Editing a minibinder against a MarR family regulator

The target, a MarR family transcriptional regulator from Eubacteriales (possibly one domain of it): MFNNKIFRNTQSYLEKVLKAYDLSSGTYPYLFILEKNEGISQIQISKEIGNDKAMSARTINKLIEGDFVYRKQDEKDCRAYKLYLTPKAKEIIPEIHEEIQFVINLITEDLSEEEKSATMESLKKIFERTQSLRKMEEL

The starting binder, 76 residues long: MSEEEREELKEELRNLAWSTALLFLLRALQFAEKAREYRERGEYDKPYRESKRRFIAYARLSIEIYEDYMEEIERL

In silico complex, binder last:
């Protein structure tokens, strides 16, 4: 029953999982970036996600209100803020990872490790090509 | 750390690398589809440009997240 829904609607399942933690498809990327980059500035994480400043500020405020994120004033620039995970966020992120692993591994269970690696290498080559083309268009 | 514990940690990191990277890739494809829908309607204003920007950002994050985990594995 649940496995069939997962096969056909992985994103819908993930949205339900995230909602149980008061998270959404718009908020969780900030947590995953922070997991790897605590102390990143509010401006830098906005650029990483591709949101404009207003969207990121709104999202970050939601995460602060939910006790997932806190910020500290940058010691080198008093107008800049660095972002950090709360203890609550650090406790729930591994649980979210487990849910994601379950779903992703289920839909990709027929792939070998070699196939997974080749997929990511191919994506890297494609992405690098698109970046070169974008630079040509920005003029 | 024993060799067995090291191999267990590497496997854990490979699973995180793949699952997290693919999650971001799937999200990027949703933004690409949204951009295509705007283009099909002839709408090239702010929502179209934002969808394209987010597609690029999430595709890049997918690759960077994967590579960050792979670098972590290499250091073990």
């Amino acid at each position: 029953m649940f496995n069939n829904k997962i096969f056909r609607n992985t994103q819908s399942y993930l949205e339900k999982v995230l909602k149980a933690y008061d998270l959404s498809s718009g908020t969780y990327p900030y947590l995953f970036i922070l997991e790897k980059n605590e102390g990143i500035s509010q401006i830098q994480i906005s650029k990483e996600i591709g949101n404009d400043k207003a969207m990121s500020a709104r999202t970050i405020n939601k995460l602060i209100e939910g006790d997932f994120v806190y910020r500290k004033q940058d010691e080198k620039d008093c107008r800049a803020y660095k972002l950090y995970l709360t203890p609550k966020a650090k406790e729930i992120i591994p649980e979210i990872h487990e849910e994601i692993q379950f779903v992703i591994n289920l839909i990709t269970e027929d792939l070998s490790e070699e196939e997974k690696s080749a997929t990511m290498e191919s994506l890297k080559k494609i992405f690098e090509r698109t970046q070169s083309l974008r630079k040509m268009e920005e003029l | 750390m024993s060799e067995e514990e090291r191999e267990e940690l590497k496997e854990e990191l490979r699973n995180l690398a793949w699952s997290t990277a693919l999650l971001f890739l799937l999200r990027a494809l949703q933004f690409a589809e949204k951009a295509r829908e705007y283009r099909e309607r002839g709408e090239y204003d702010k929502p179209y440009r934002e969808s394209k920007r987010r597609f690029i950002a999430y595709a890049r994050l997918s690759i960077e997240i994967y590579e960050d985990y792979m670098e972590e594995i290499e250091r073990l």

The binder lays two helices across a mostly helical site. The first meets target residues Y28, F32, H97, I104 and M120. The second reaches L123 and F127, along with E48, I49 and the loop from G50 to D52. All structures and binding effects here are computed, and none has been measured. Each round edits the template, meaning the best binder so far.

1. Does A57G improve binding, or is it a liability? A57, on the binder's second helix, rests against target I49. The edit is a predicted liability, so the template stands. Glycine only grazes target E48 and I49. Removing the methyl group probably costs a snug nonpolar contact, and glycine's flexibility may also loosen the helix.

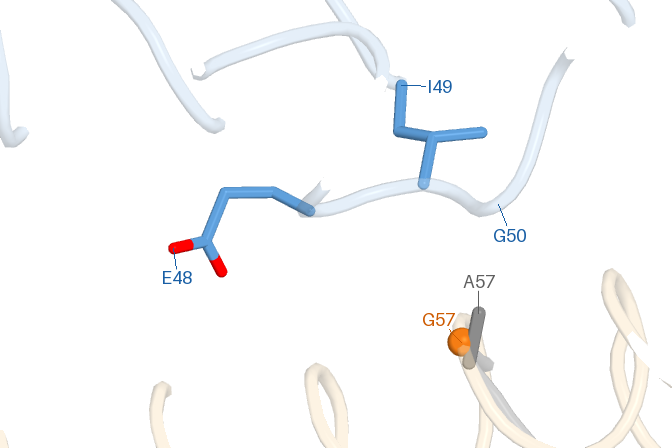
A57G beside target E48, I49 and G50, with the old side chain in gray, the new one in orange and target residues in blue. In every panel, a dashed line is a polar contact in that particular model; the text follows the consensus of the predictions, so the two can differ.

2. Do A57K and E64G strengthen the binder's hold? A57 contacts target I49, while E64 sits near the like charge of target E48. No, predicted binding gets weaker, and both edits are dropped. K57 keeps the I49 contact and hydrogen-bonds to target N51, but G64 has no steady partner, and binder K46 loses its salt bridge to target D52. Either a crowded lysine or a glycine within the helix could be responsible.

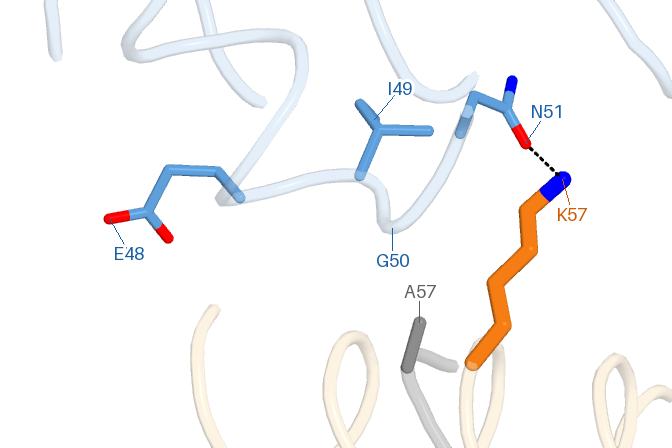
A57K with target E48, I49, G50 and N51.

3. What happens to binding with L16S? L16, on the first helix, leans against target H97. Predicted binding decreases, and the leucine stays. Serine gives up H97 and forms a hydrogen bond to target Q101. That bond, which must compete with water, is probably poor payment for a leucine covering a histidine ring.

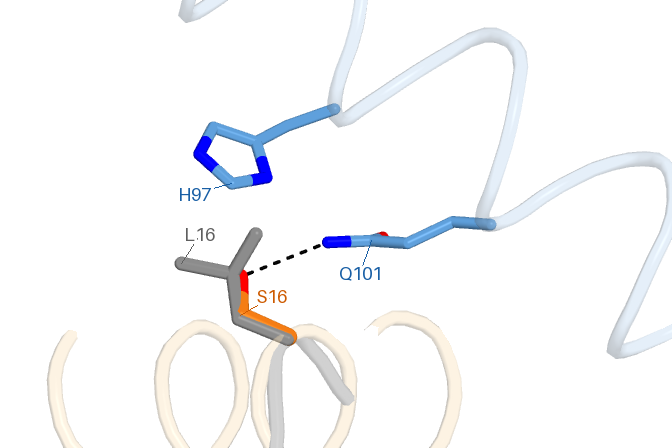
L16S with target H97 and Q101.

4. Do L25A and I65T help or hurt? L25, on the first helix, touches target L123, and I65, on the second, has no steady partner. The pair improves predicted binding and enters the template. A25 now meets target F127, while T65 remains uninvolved. Binder F55 and I56 gain contacts with target T130 and R134, though F24 and R27 lose some of theirs. Smaller side chains may let the helices settle differently, but neither edit can be credited alone.

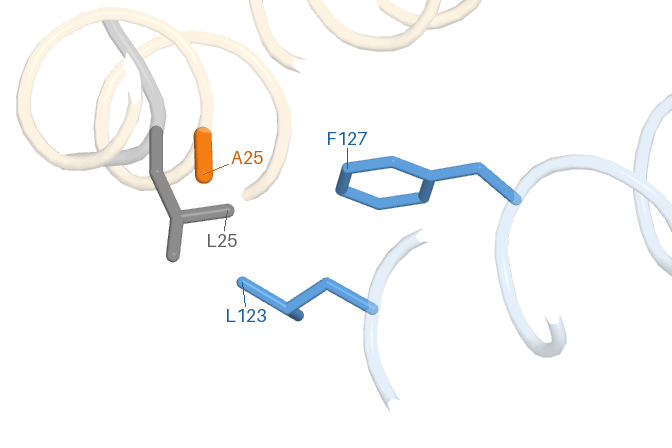
L25A with target L123 and F127.

5. Do N15M, S19Y and E72W tighten the grip? Binder N15 brushes target Q101, S19 nestles against I100, Q101 and I104, and E72 hardly reaches K36. No, predicted binding gets far weaker, and the template is kept. The binder can no longer be placed with confidence, so there are no new contacts to interpret. Tyrosine may be too large for the space serine fills, though that is a guess with three edits in play.

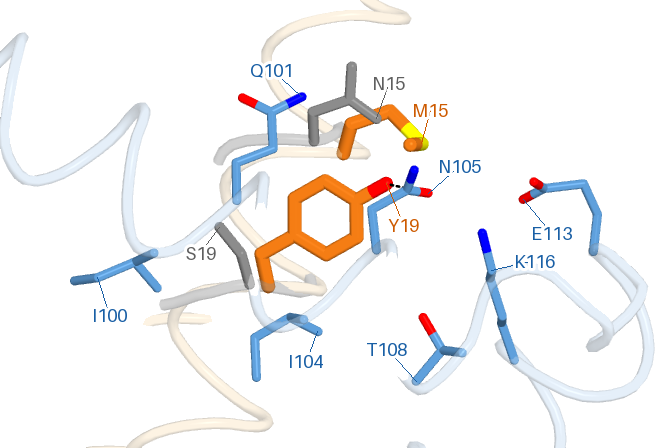
S19Y and N15M near target I100, Q101, I104, N105 and T108.

6. Suppose we introduce A57L and Y69W: what happens to binding? On the second helix, A57 adjoins target I49 and Y69 lies along target K36. Predicted binding falls sharply, and neither edit is kept. Again the model finds no reliable placement for the binder. Both edits add bulk where the proteins already meet, so crowding at either position is plausible.

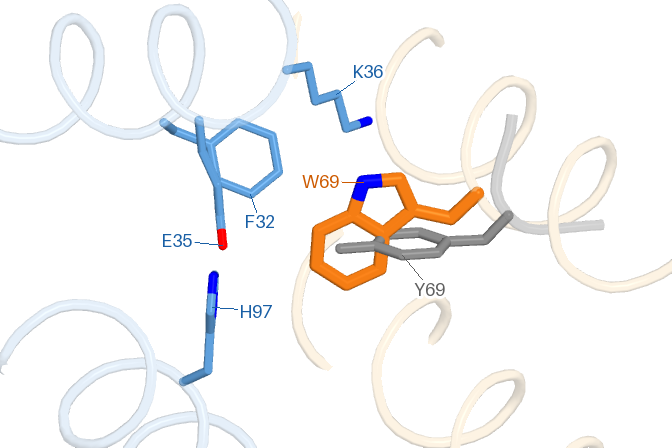
Y69W near target F32, E35, K36 and H97.

7. Is A59L an asset or a liability? A59, on the second helix, touches target F127. The edit improves predicted binding and joins the template. Leucine keeps F127 and also reaches target L123 and I126, probably filling hydrophobic space that alanine leaves empty. The gain comes despite a few lost contacts around target I49 to D52, and with only one edit made, the credit is clear.

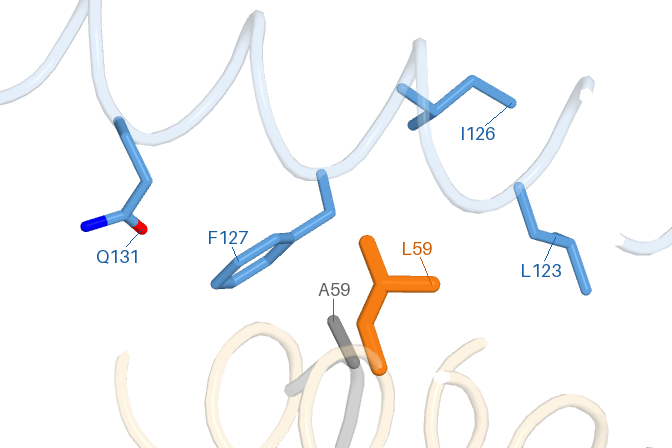
A59L with target L123, I126, F127 and Q131.

8. Does A21G strengthen the hold? A21, on the first helix, sits against target M120. No, predicted binding stays roughly where it is, and so does the template. Glycine makes only faint contact with M120, while binder I56 picks up target T130. The methyl group may matter little because binder W18 and Y66 also cover M120.

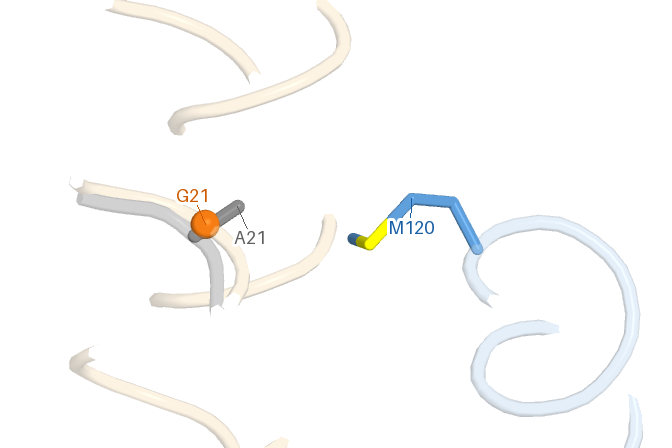
A21G beside target M120.

9. What do D45G, K52L and Y58H do to binding? Binder D45, in a loop, and K52, on the second helix, have no steady target contact, while Y58 touches target P29. Predicted binding increases, and all three are carried forward. H58 lies against target I49 instead, and binder R54 gains target M55. G45 and L52 still have no steady partner. The smaller ring may fit this corner better, but the other edits could equally act through the binder's own shape.

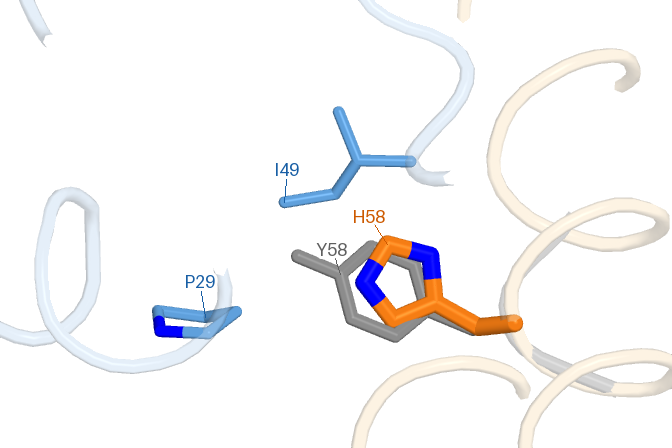
Y58H with target P29 and I49.

10. Do A57F and Y66R improve binding or set it back? Binder A57 contacts target I49, and Y66 contacts target M120. They are a large predicted setback and are discarded. F57 touches target P29 and I49, and R66 still meets M120. However, binder R53 and R54 lose target G50, and R54 loses its hydrogen bond to N51. The phenyl ring may push that loop away, although a charge beside M120 could also hurt.

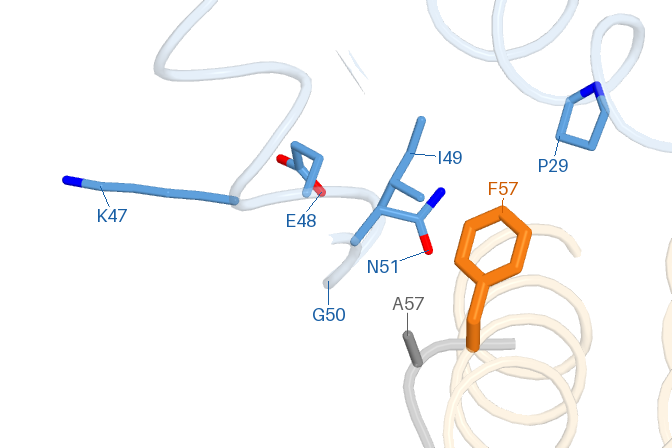
A57F among target P29, E48, I49, G50 and N51.

11. Do N15M and S19D make the binder hold more firmly? Binder N15 skims target Q101, and S19 fits against Q101 and I104. No, predicted binding weakens, and the template stands. M15 makes fuller contact with Q101, and D19 keeps serine's neighbors. Partly burying a negative charge beside I104 is a likely cost. Yet N15M appears both here and in round 5, so it cannot be cleared.

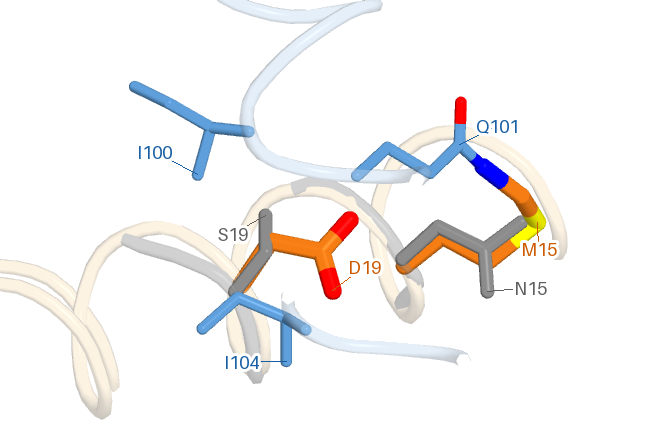
S19D and N15M with target I100, Q101 and I104.

12. If R53W and R54M go in, what happens to binding? Both binder arginines touch target G50, and R54 also contacts M55 and hydrogen-bonds to N51. Predicted binding decreases, so the arginines stay. W53 scarcely reaches G50, while M54 lies against G50 and N51 without the hydrogen bond. This polar target loop seems better served by side chains that can donate hydrogen bonds than by greasy ones.

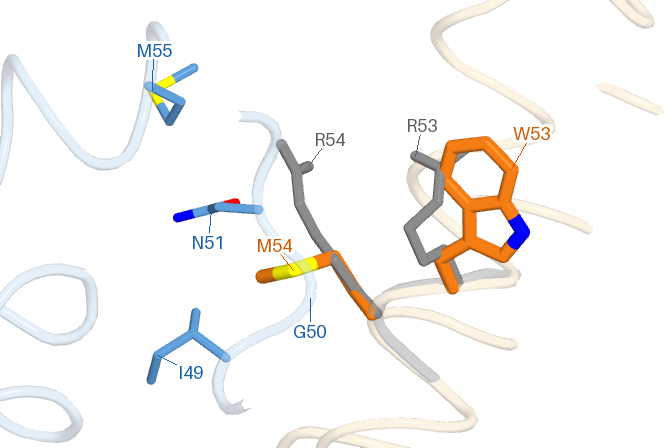
R54M and R53W with target I49, G50, N51 and M55.

13. Are R49K and I63T a benefit or a liability? On the second helix, R49 has no steady partner, and I63 contacts target L123, K124 and F127. Neither: the prediction is neutral, and the template is unchanged. K49 hydrogen-bonds to the backbone of target E137 and touches L139, while T63 keeps L123 and K124 but loses F127. The changes may offset each other, or both may be minor.

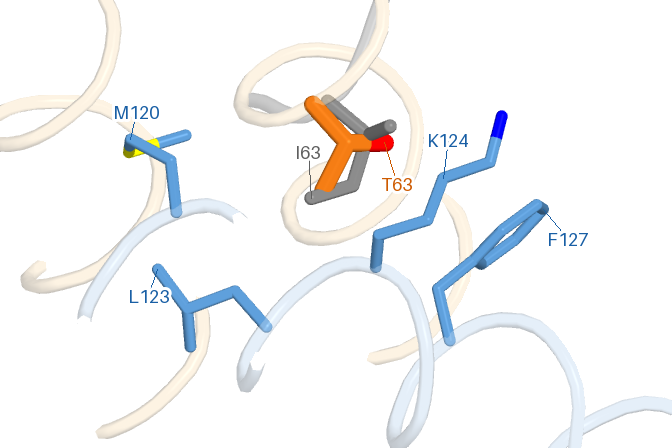
I63T with target M120, L123, K124 and F127.

14. Do S19A and E64R strengthen the interaction? Binder S19 meets target Q101 and I104, and E64 remains near the negative charge of target E48. No, predicted binding is about the same, and the edits are left out. Alanine keeps serine's contacts, consistent with a position that suits small, uncharged residues. R64 turns the repulsion into a salt bridge with E48, perhaps worth little because binder R60 already pairs with that glutamate in the template.

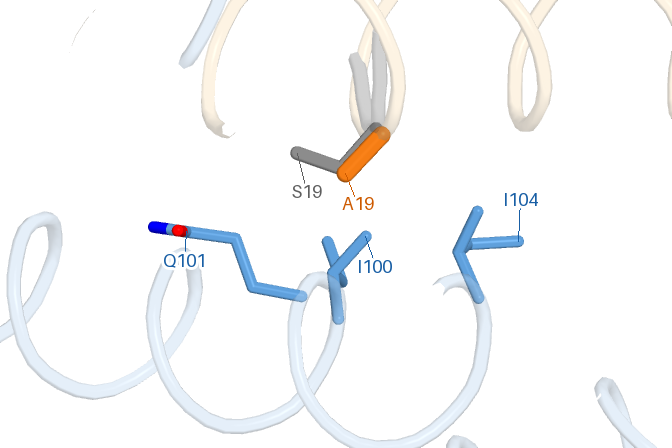
S19A with target I100, Q101 and I104.

15. Where do L23A and L52T leave binding? Binder L23 sits among target Y28, F32 and I100, while L52 has no steady contact. Predicted binding stays put, as does the template. A23 only brushes Y28, I100 and target I104, and T52 stays out of contact. Binder T20 gains target F32 and a hydrogen bond to H97, and F24 gains target P29, which may compensate for the missing leucine.

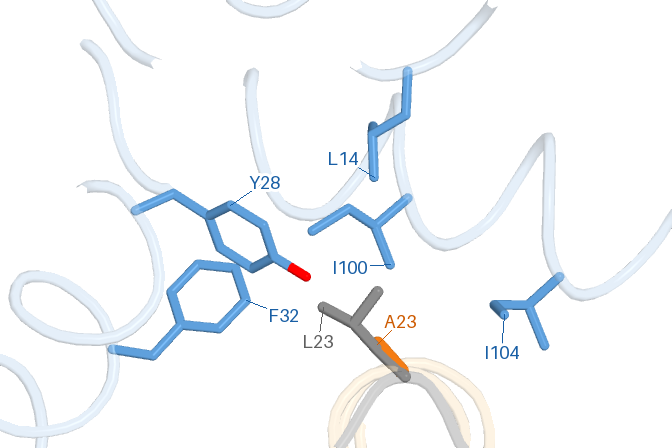
L23A among target L14, Y28, F32, I100 and I104.

16. Does I63V improve binding, or is it a liability? Binder I63 rests on target L123, K124 and F127. Neither: it is predicted to be neutral and is not adopted. Like threonine earlier, valine keeps L123 and K124 and lets go of F127. That contact seems dispensable, possibly because binder I56, L59 and R60 also touch the ring.

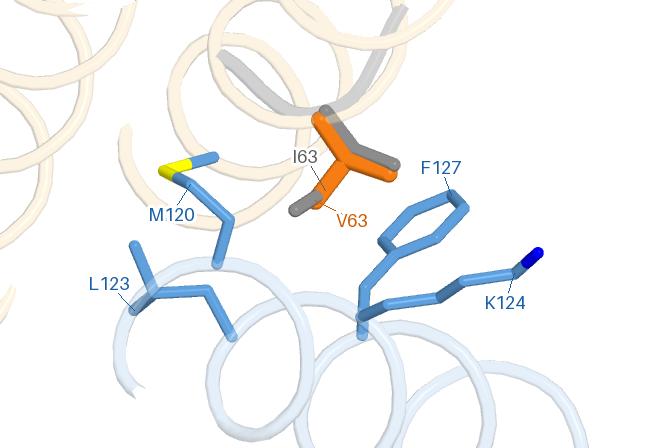
I63V with target M120, L123, K124 and F127.

The best design is the template from round 9, carrying L25A, D45G, K52L, Y58H, A59L and I65T. It is predicted to bind far better than the start, with a confidently modelled interface.

Its sequence: MSEEEREELKEELRNLAWSTALLFALRALQFAEKAREYRERGEYGKPYRESLRRFIAHLRLSIETYEDYMEEIERL

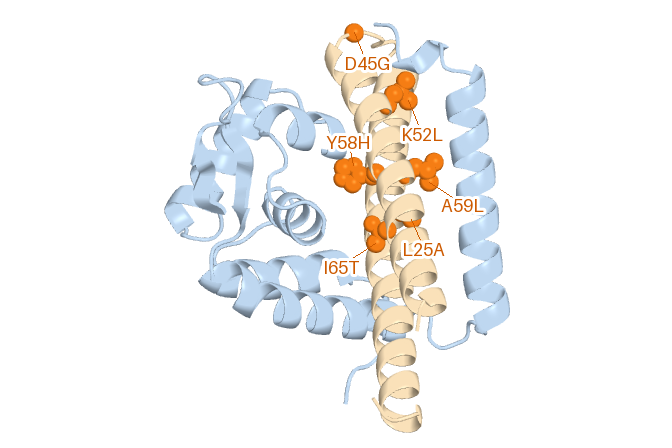
The whole final complex, with the target in pale blue, the binder in pale orange and side chains that differ from the start as orange spheres.

So what does this target want? The predictions favor nonpolar coverage of two patches. Binder L59 fills the one formed by target L123, I126 and F127, and is the only edit shown to help on its own. Binder W18 spans the other, from target I104 to M120, and hydrogen-bonds to T108, though it is never varied. Nearby, leucine is favored over serine at binder position 16, against target H97.

Around target I49 and its loop, the predictions favor alanine at binder position 57 and arginines at 53 and 54, with H58 arriving as part of a helpful group. Binder position 19 appears to suit serine or alanine, while 21, 23 and 63 tolerate smaller side chains without gain.

The predictions argue against glycine at 57 and against making 53 and 54 hydrophobic together. Larger residues at 57, and bulk or negative charge at 19, also look risky, although each is tried only alongside other edits. Finally, a new hydrogen bond or salt bridge is not enough here to ensure better predicted binding.